# Mutating a minibinder against an ADF-H domain protein

The target was an ADF-H (actin-depolymerizing factor homology) domain-containing protein from Ochrophyta. Its site comprised a helical surface of hydrophobic, small and basic residues, with neighboring strands and loops.

Target sequence: MATGVGVDDAVSAQFDEFKLQRAPYNLRFYTYKIEDGNITIDTTGPREATWDDFCENFQPGEPKYGLFDLEYETQDGRPTSKLVLLSWSPDDSNVRKKMLYAGSVAALKSVLVGVTVHITATDASEMEVGIALDAARRFG

The starting minibinder, of 78 residues: SEEEEEEEAELDPEVKRLIRDALRNGRKAYPGDKSGYGKEMHALGERYLSEGLLTEAQYERMFREFQRILNPLLNEPQ

The two are predicted to dock like this:
Amino acid sequence: MATGVGVDDAVSAQFDEFKLQRAPYNLRFYTYKIEDGNITIDTTGPREATWDDFCENFQPGEPKYGLFDLEYETQDGRPTSKLVLLSWSPDDSNVRKKMLYAGSVAALKSVLVGVTVHITATDASEMEVGIALDAARRFG
Amino acid sequence: SEEEEEEEAELDPEVKRLIRDALRNGRKAYPGDKSGYGKEMHALGERYLSEGLLTEAQYERMFREFQRILNPLLNEPQ
């Protein structure tokens, strides 16, 4: 099966290691950008990174994707985690870029096998950790 | 005028049809996965823009309506 149709090979290769938390890819998060018609890795965050550290990667004016390993407790106190995919689509970014990112996330999701939580944010208020937790509980 | 700008921001029948087609194609190709709607919307929107069937202003209105439809399905309000 051809991989990386519109997705750089490093994305899928590192995701496999990230999902298993194998060093050196035992990270907290990835961010991705579209460059030259391909989704590529932009930044990463170490395991000690917080949701707030993740959010610092999403700037006004430019769409972007993020993938965060969100750890939390269930209502009965059991630790769990979910991989959360974020589509950052800021209101002040170019609409052709926003549509490109909206149209490309399917390709990204196809290589991020097993990610079931996907949220979209257009400003910082839509990126509060409570929103991610709610989405994780709803789709988990 | 501001009234004319607000009326021009309303969806034209051509834009409504594009959204309907994208949703139908996405639902068919990616059942239960709303990311497919974006793929189809992008493909149709870019084609229509390049063929002169949409203006840039209509393209922007199309995206805003698509985002409005998609957000309740992904990021439900309280």

Every structure and outcome here was computed, and none was measured. Each step mutated the best binder so far, called the reference. Residues not marked as the target's belong to the binder.

## Step 1: Position 34

Predicted binding after mutating lysine 34 to proline was much stronger, and the variant became the reference. Neither residue steadily touched the target, and Ser35 lost contact with target Ala106, so the contacts did not explain the gain. Proline may have stiffened this part of helix 3.

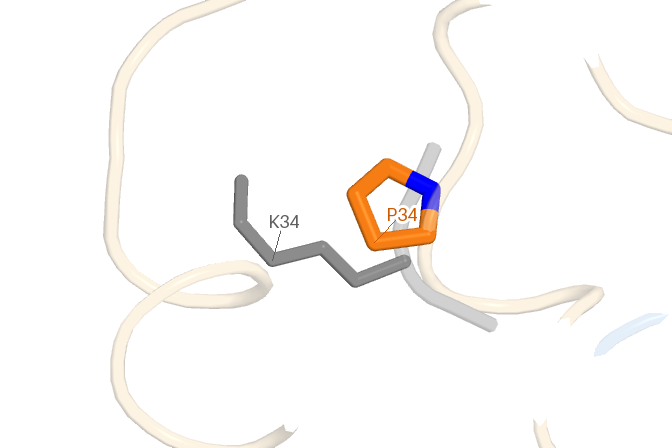
Lysine 34 to proline, with the old side chain gray and the new orange; target residues, otherwise blue, are too distant to appear. These views use one predicted model apiece and draw its polar contacts as dashes; only those that persist from model to model count as bonds in the text.

## Step 2: Positions 42 and 58

With histidine 42 changed to asparagine and glutamine 58 to aspartate, the binder was predicted to bind better, and both mutations were kept. His42 had rested against target Met99 and Leu100. In a shifted pose, Asn42 hydrogen-bonded to the backbone of target Leu100 and touched target Gly103, while Ser35 and Phe63 gained contacts with target alanines. Position 58 made no steady contact, so the compact, polar asparagine was the likelier contributor, although it was not tested alone.

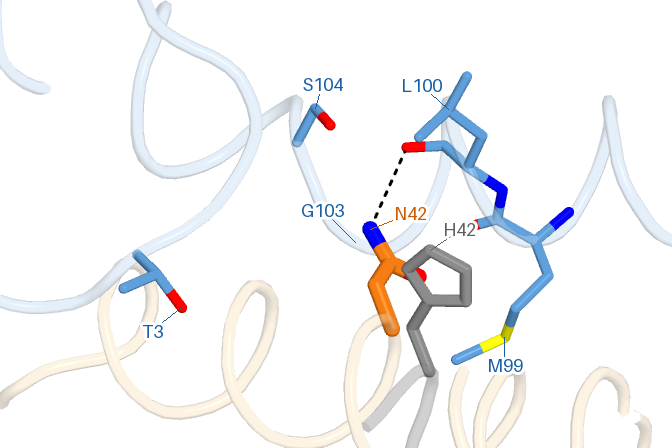
Histidine 42 to asparagine, with target Met99, Leu100 and Gly103.

## Step 3: Positions 60 and 74

When glutamate 60 to proline and leucine 74 to serine were examined together, the result was a large predicted loss of binding, and the reference stood. Glu60 had touched target Val95 and formed a salt bridge with target Lys98, while Leu74 had nestled among target Ala106, Lys109 and His118. The variant could not be placed reliably. Proline may have distorted helix 4, and serine offered little hydrophobic surface.

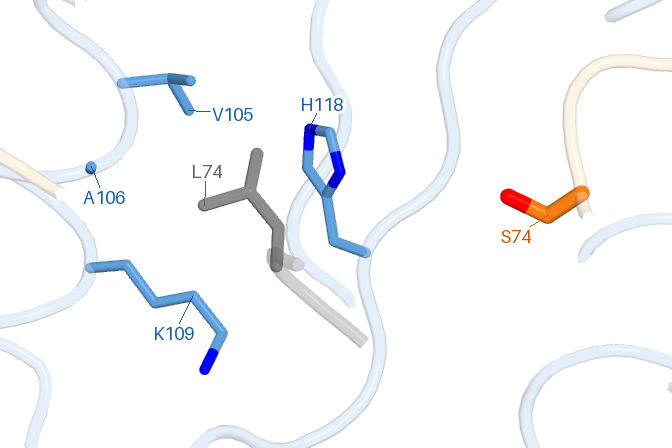
Leucine 74 to serine, laid onto the earlier design's pose, with target Val105, Ala106, Lys109 and His118.

## Step 4: Positions 42 and 70

Introducing asparagine 42 to tyrosine and leucine 70 to tyrosine greatly decreased predicted affinity, and neither was kept. Tyr42 lay against target Thr3, Met99 and Leu100 but lacked the backbone hydrogen bond. The pose shifted, separating Phe63 from target Ala102 and Phe66 from target Gly103. Position 70 only grazed the target before and after. Either new ring may have been too bulky.

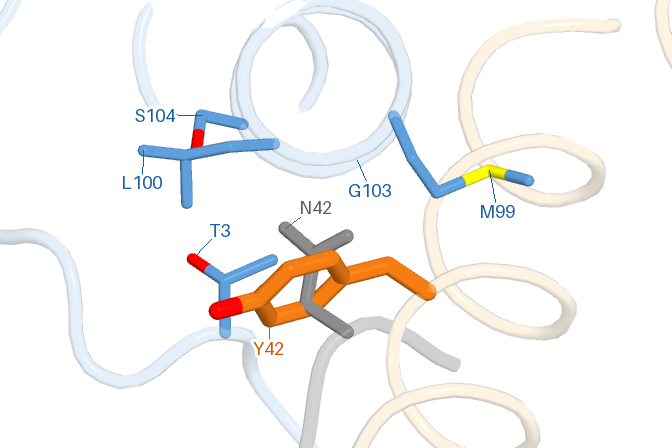
Asparagine 42 to tyrosine, with target Thr3, Met99 and Leu100.

## Step 5: Positions 21 and 42

The binder was modified by aspartate 21 to glutamate and asparagine 42 to isoleucine, and its predicted affinity fell sharply. The reference stood. Position 21 had no steady target contact. Ile42 touched the same target residues as Tyr42 had, again without the hydrogen bond, suggesting that hydrophobic contact was a poor substitute for asparagine's fit.

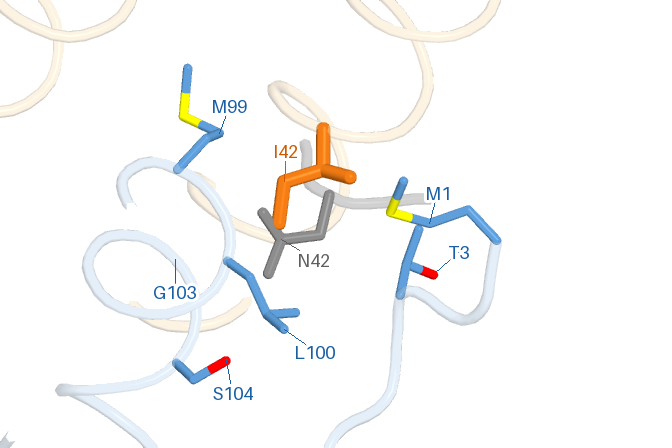
Asparagine 42 to isoleucine, with target Thr3, Met99 and Leu100.

## Step 6: Position 39

Modelled binding after mutating lysine 39 to arginine was much weaker, and the variant was set aside. Lys39 had leaned on target Ala2 and Thr3, which Arg39 merely brushed. Asn42 also lost its hydrogen bond, and Leu74 its contact with target His118. Although the charge was conserved, the broader side chain apparently disturbed the fit in this background.

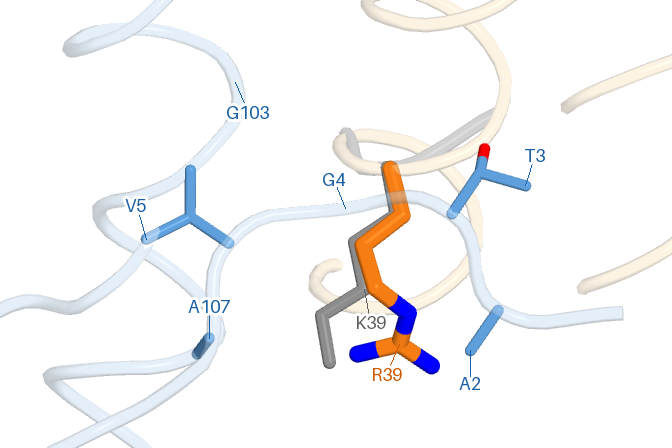
Lysine 39 to arginine, with target Ala2, Thr3, Gly4 and Gly103.

## Step 7: Position 49

With leucine 49 changed to lysine, the binder ended up binding far worse in the prediction, and leucine was retained. Leu49 had lain against target Arg96, whereas the variant had no dependable pose. Placing a positive charge beside that arginine plausibly turned contact into repulsion.

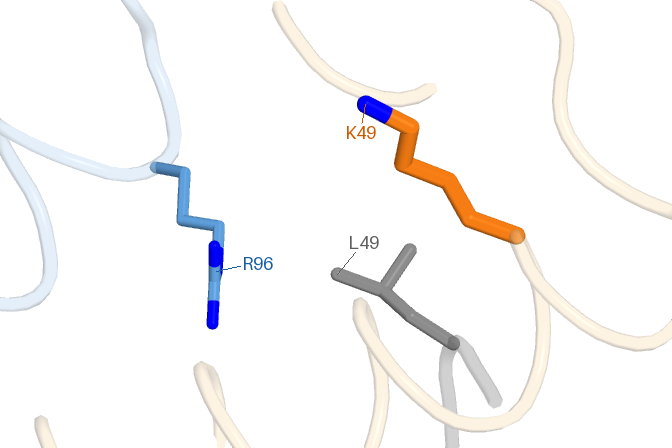
Leucine 49 to lysine, with target Arg96.

## Step 8: Positions 39 and 50

For lysine 39 to arginine combined with serine 50 to aspartate, the result was a predicted gain over the reference, and both were carried forward. Ser50 had made no steady contact, but Asp50 formed a salt bridge with target Arg96, which Glu46 now also touched. Arg39 met target Thr3 and Gly4. Because arginine alone had fared badly against the same reference, the improvement pointed to Asp50 and its complementary charge.

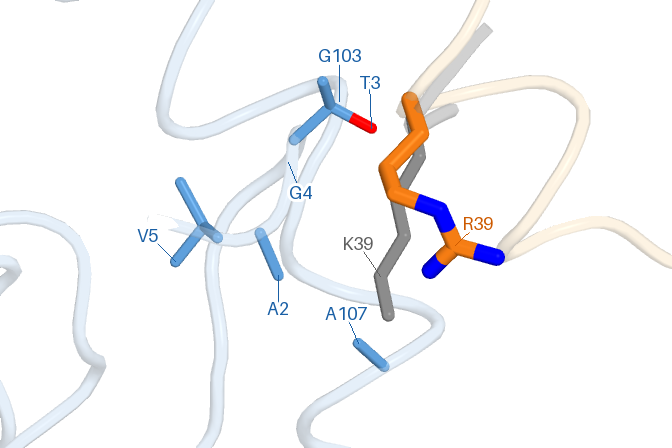
Lysine 39 to arginine, with target Ala2, Thr3 and Gly4.

## Step 9: Positions 10 and 59

Introducing glutamate 10 to leucine and tyrosine 59 to alanine greatly decreased computed affinity, and the reference stood. Loop position 10 never steadily engaged the target. Tyr59 had spanned target Val95, Arg96 and Met99, of which Ala59 reached only the valine. Losing the ring's broad surface was the probable cause.

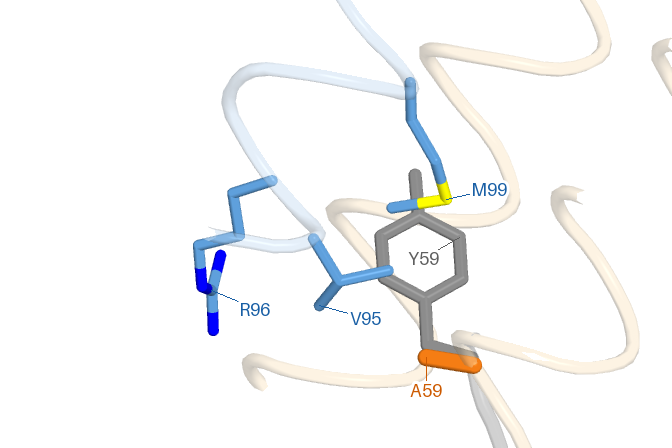
Tyrosine 59 to alanine, with target Val95, Arg96 and Met99.

## Step 10: Positions 42 and 75

The binder was modified by asparagine 42 to aspartate and asparagine 75 to methionine, and its expected affinity fell steeply. Neither was kept. In the reference, Asn42 touched target Leu100, while Asn75 hydrogen-bonded to the backbone of target His118 and touched target Phe139. No trustworthy pose emerged for the variant. Both replacements removed an amide hydrogen-bond donor, and either could have been responsible.

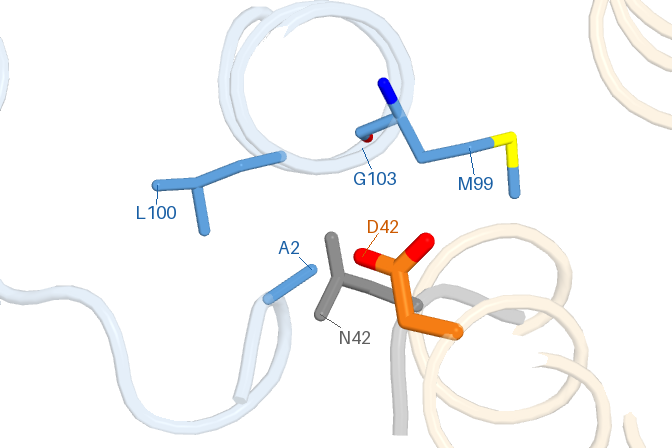
Asparagine 42 to aspartate, with target Met99, Leu100 and Gly103.

## Step 11: Positions 60 and 74

Predicted binding after mutating glutamate 60 to leucine and leucine 74 to isoleucine was much weaker, and the reference stood. The variant's placement was uncertain. Leucine could not replace the salt bridge to target Lys98, and beta-branched isoleucine may have fitted poorly beside target Ala106 and His118. As in step 3, the two positions' effects could not be separated.

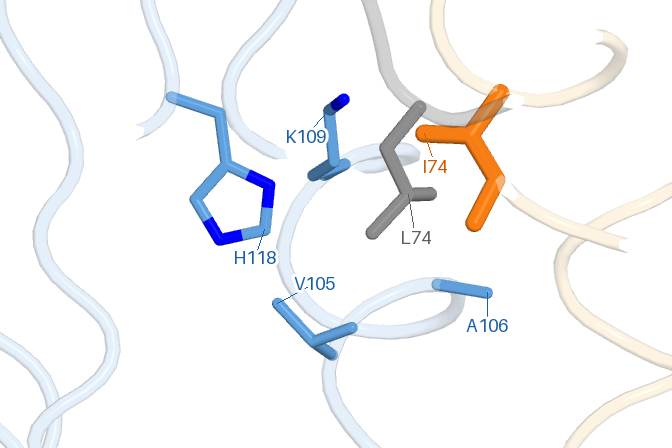
Leucine 74 to isoleucine, with target Val105, Ala106, Lys109 and His118.

## Step 12: Positions 42 and 63

With asparagine 42 changed to phenylalanine and phenylalanine 63 to glutamine, the binder was predicted to bind far worse, and both were discarded. Phe63 had covered target Lys98, Met99 and Ala102. In a shifted pose, Gln63 hydrogen-bonded to that lysine but no longer reached the alanine. Phe42 touched target Met99 and Leu100, like earlier bulky residues there. Added bulk at 42, the missing ring at 63, or both may have outweighed the new bond.

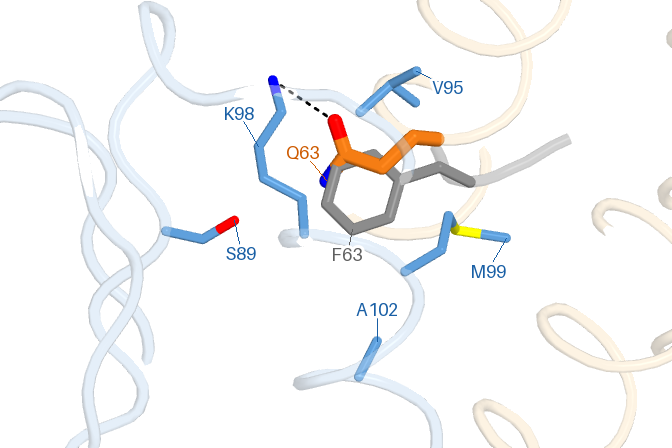
Phenylalanine 63 to glutamine, with target Val95, Lys98, Met99 and Ala102.

## Step 13: Positions 25 and 70

When asparagine 25 to aspartate and leucine 70 to methionine were examined, the result was a gain in predicted binding, giving a new reference. Position 25 made no steady contact. Leu70 had skimmed target Ala102 and Val105, and Met70 touched target Ala102 and Ala106 just as lightly. Elsewhere, Asn42 regained target Gly103 and Leu74 reached target Val105. Flexible methionine may have let the interface settle, but neither mutation was tested separately.

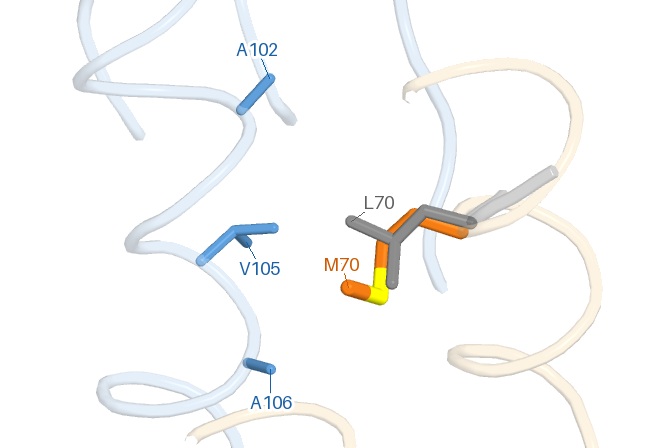
Leucine 70 to methionine, with target Ala102, Val105 and Ala106.

## Step 14: Positions 35 and 72

Introducing serine 35 to valine and proline 72 to valine left predicted affinity essentially unchanged, and the reference stood. Val35 touched target Ala106 and Ala107 as serine had, and position 72 remained without steady contact. Arg39 gained a hydrogen bond to the backbone of target Val5, and Asn42 moved its bond from the backbone of target Leu100 to that of target Met99, with no evident net benefit.

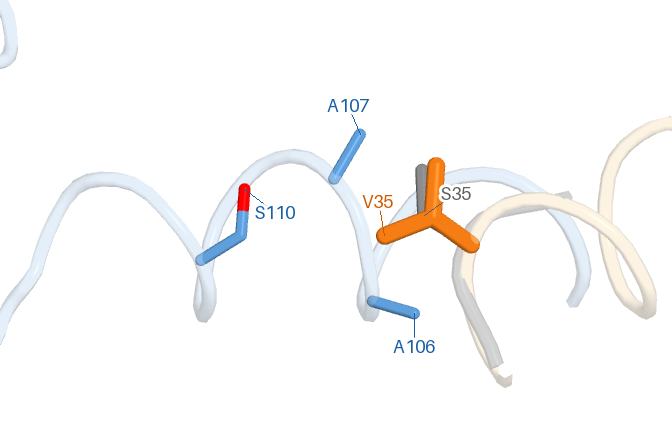
Serine 35 to valine, with target Ala106, Ala107 and Ser110.

## Step 15: Positions 39 and 53

The binder was modified by arginine 39 to lysine and leucine 53 to lysine, and its computed affinity held roughly steady. Neither was adopted. Both residues at 39 touched target Gly4, and loop position 53 had no lasting contact. The preference for lysine in step 6 therefore seemed to depend on the surrounding sequence.

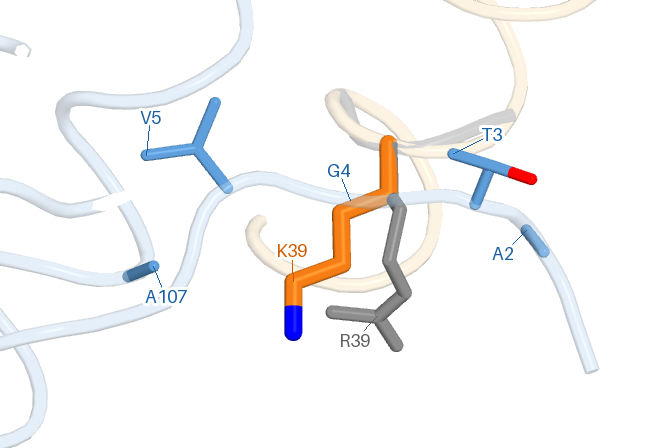
Arginine 39 to lysine, with target Ala2, Thr3 and Gly4.

## Step 16: Positions 6 and 26

Predicted binding after mutating glutamate 6 to alanine and glycine 26 to threonine was about the same, and the reference stood. Neither position, in helices 1 and 2 respectively, steadily contacted the target before or after. Target Val95 gained contact with Phe63 and lost it with Glu56.

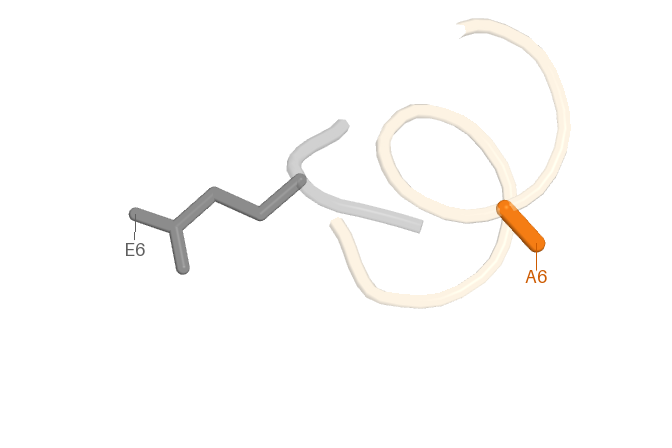
Glutamate 6 to alanine, with the old binder laid onto the new pose and no target residue near enough to draw.

## The resulting design

The best design came from step 13 and was predicted to bind far better than the start. It carried the new residues Asp25, Pro34, Arg39, Asn42, Asp50, Asp58 and Met70.

Final sequence: SEEEEEEEAELDPEVKRLIRDALRDGRKAYPGDPSGYGREMNALGERYLDEGLLTEADYERMFREFQRIMNPLLNEPQ

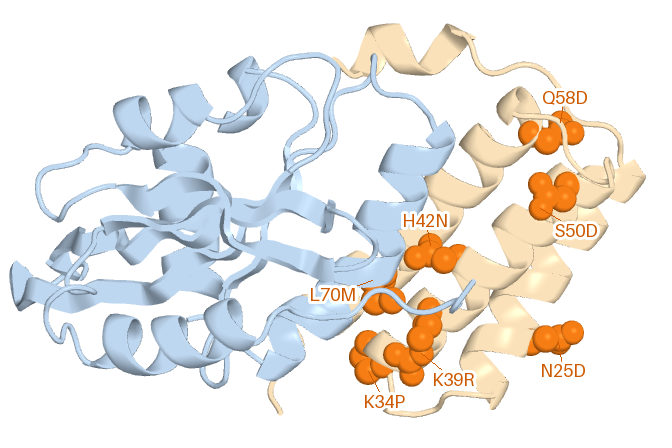
The final complex, with the target pale blue, the binder pale orange and side chains differing from the start as orange spheres.

## What the predictions favored

Helices 3 and 4 carried the interface. The predictions favored acidic side chains facing the target's basic residues: Glu46 and Asp50 at target Arg96, with nonpolar Leu49 alongside, and Glu60 at target Lys98. Aromatic Tyr59, Phe63 and Phe66 covered the target surface from Val95 to Gly103, and Leu74 fitted among target Val105, Ala106, Lys109 and His118. Compact amides supplied hydrogen bonds, Asn42 and Asn75 to the target backbone and Asn71 to target Thr120. Proline was favored at 34, while 35 accepted serine or valine and 39, once Asp50 was present, either lysine or arginine.

The predictions disfavored lysine at 49, beside target Arg96. They also argued against bulky, hydrophobic or acidic residues at 42, removing the rings at 59 or 63, and replacing Glu60, Leu74 or Asn75, although these warnings rested on paired mutations.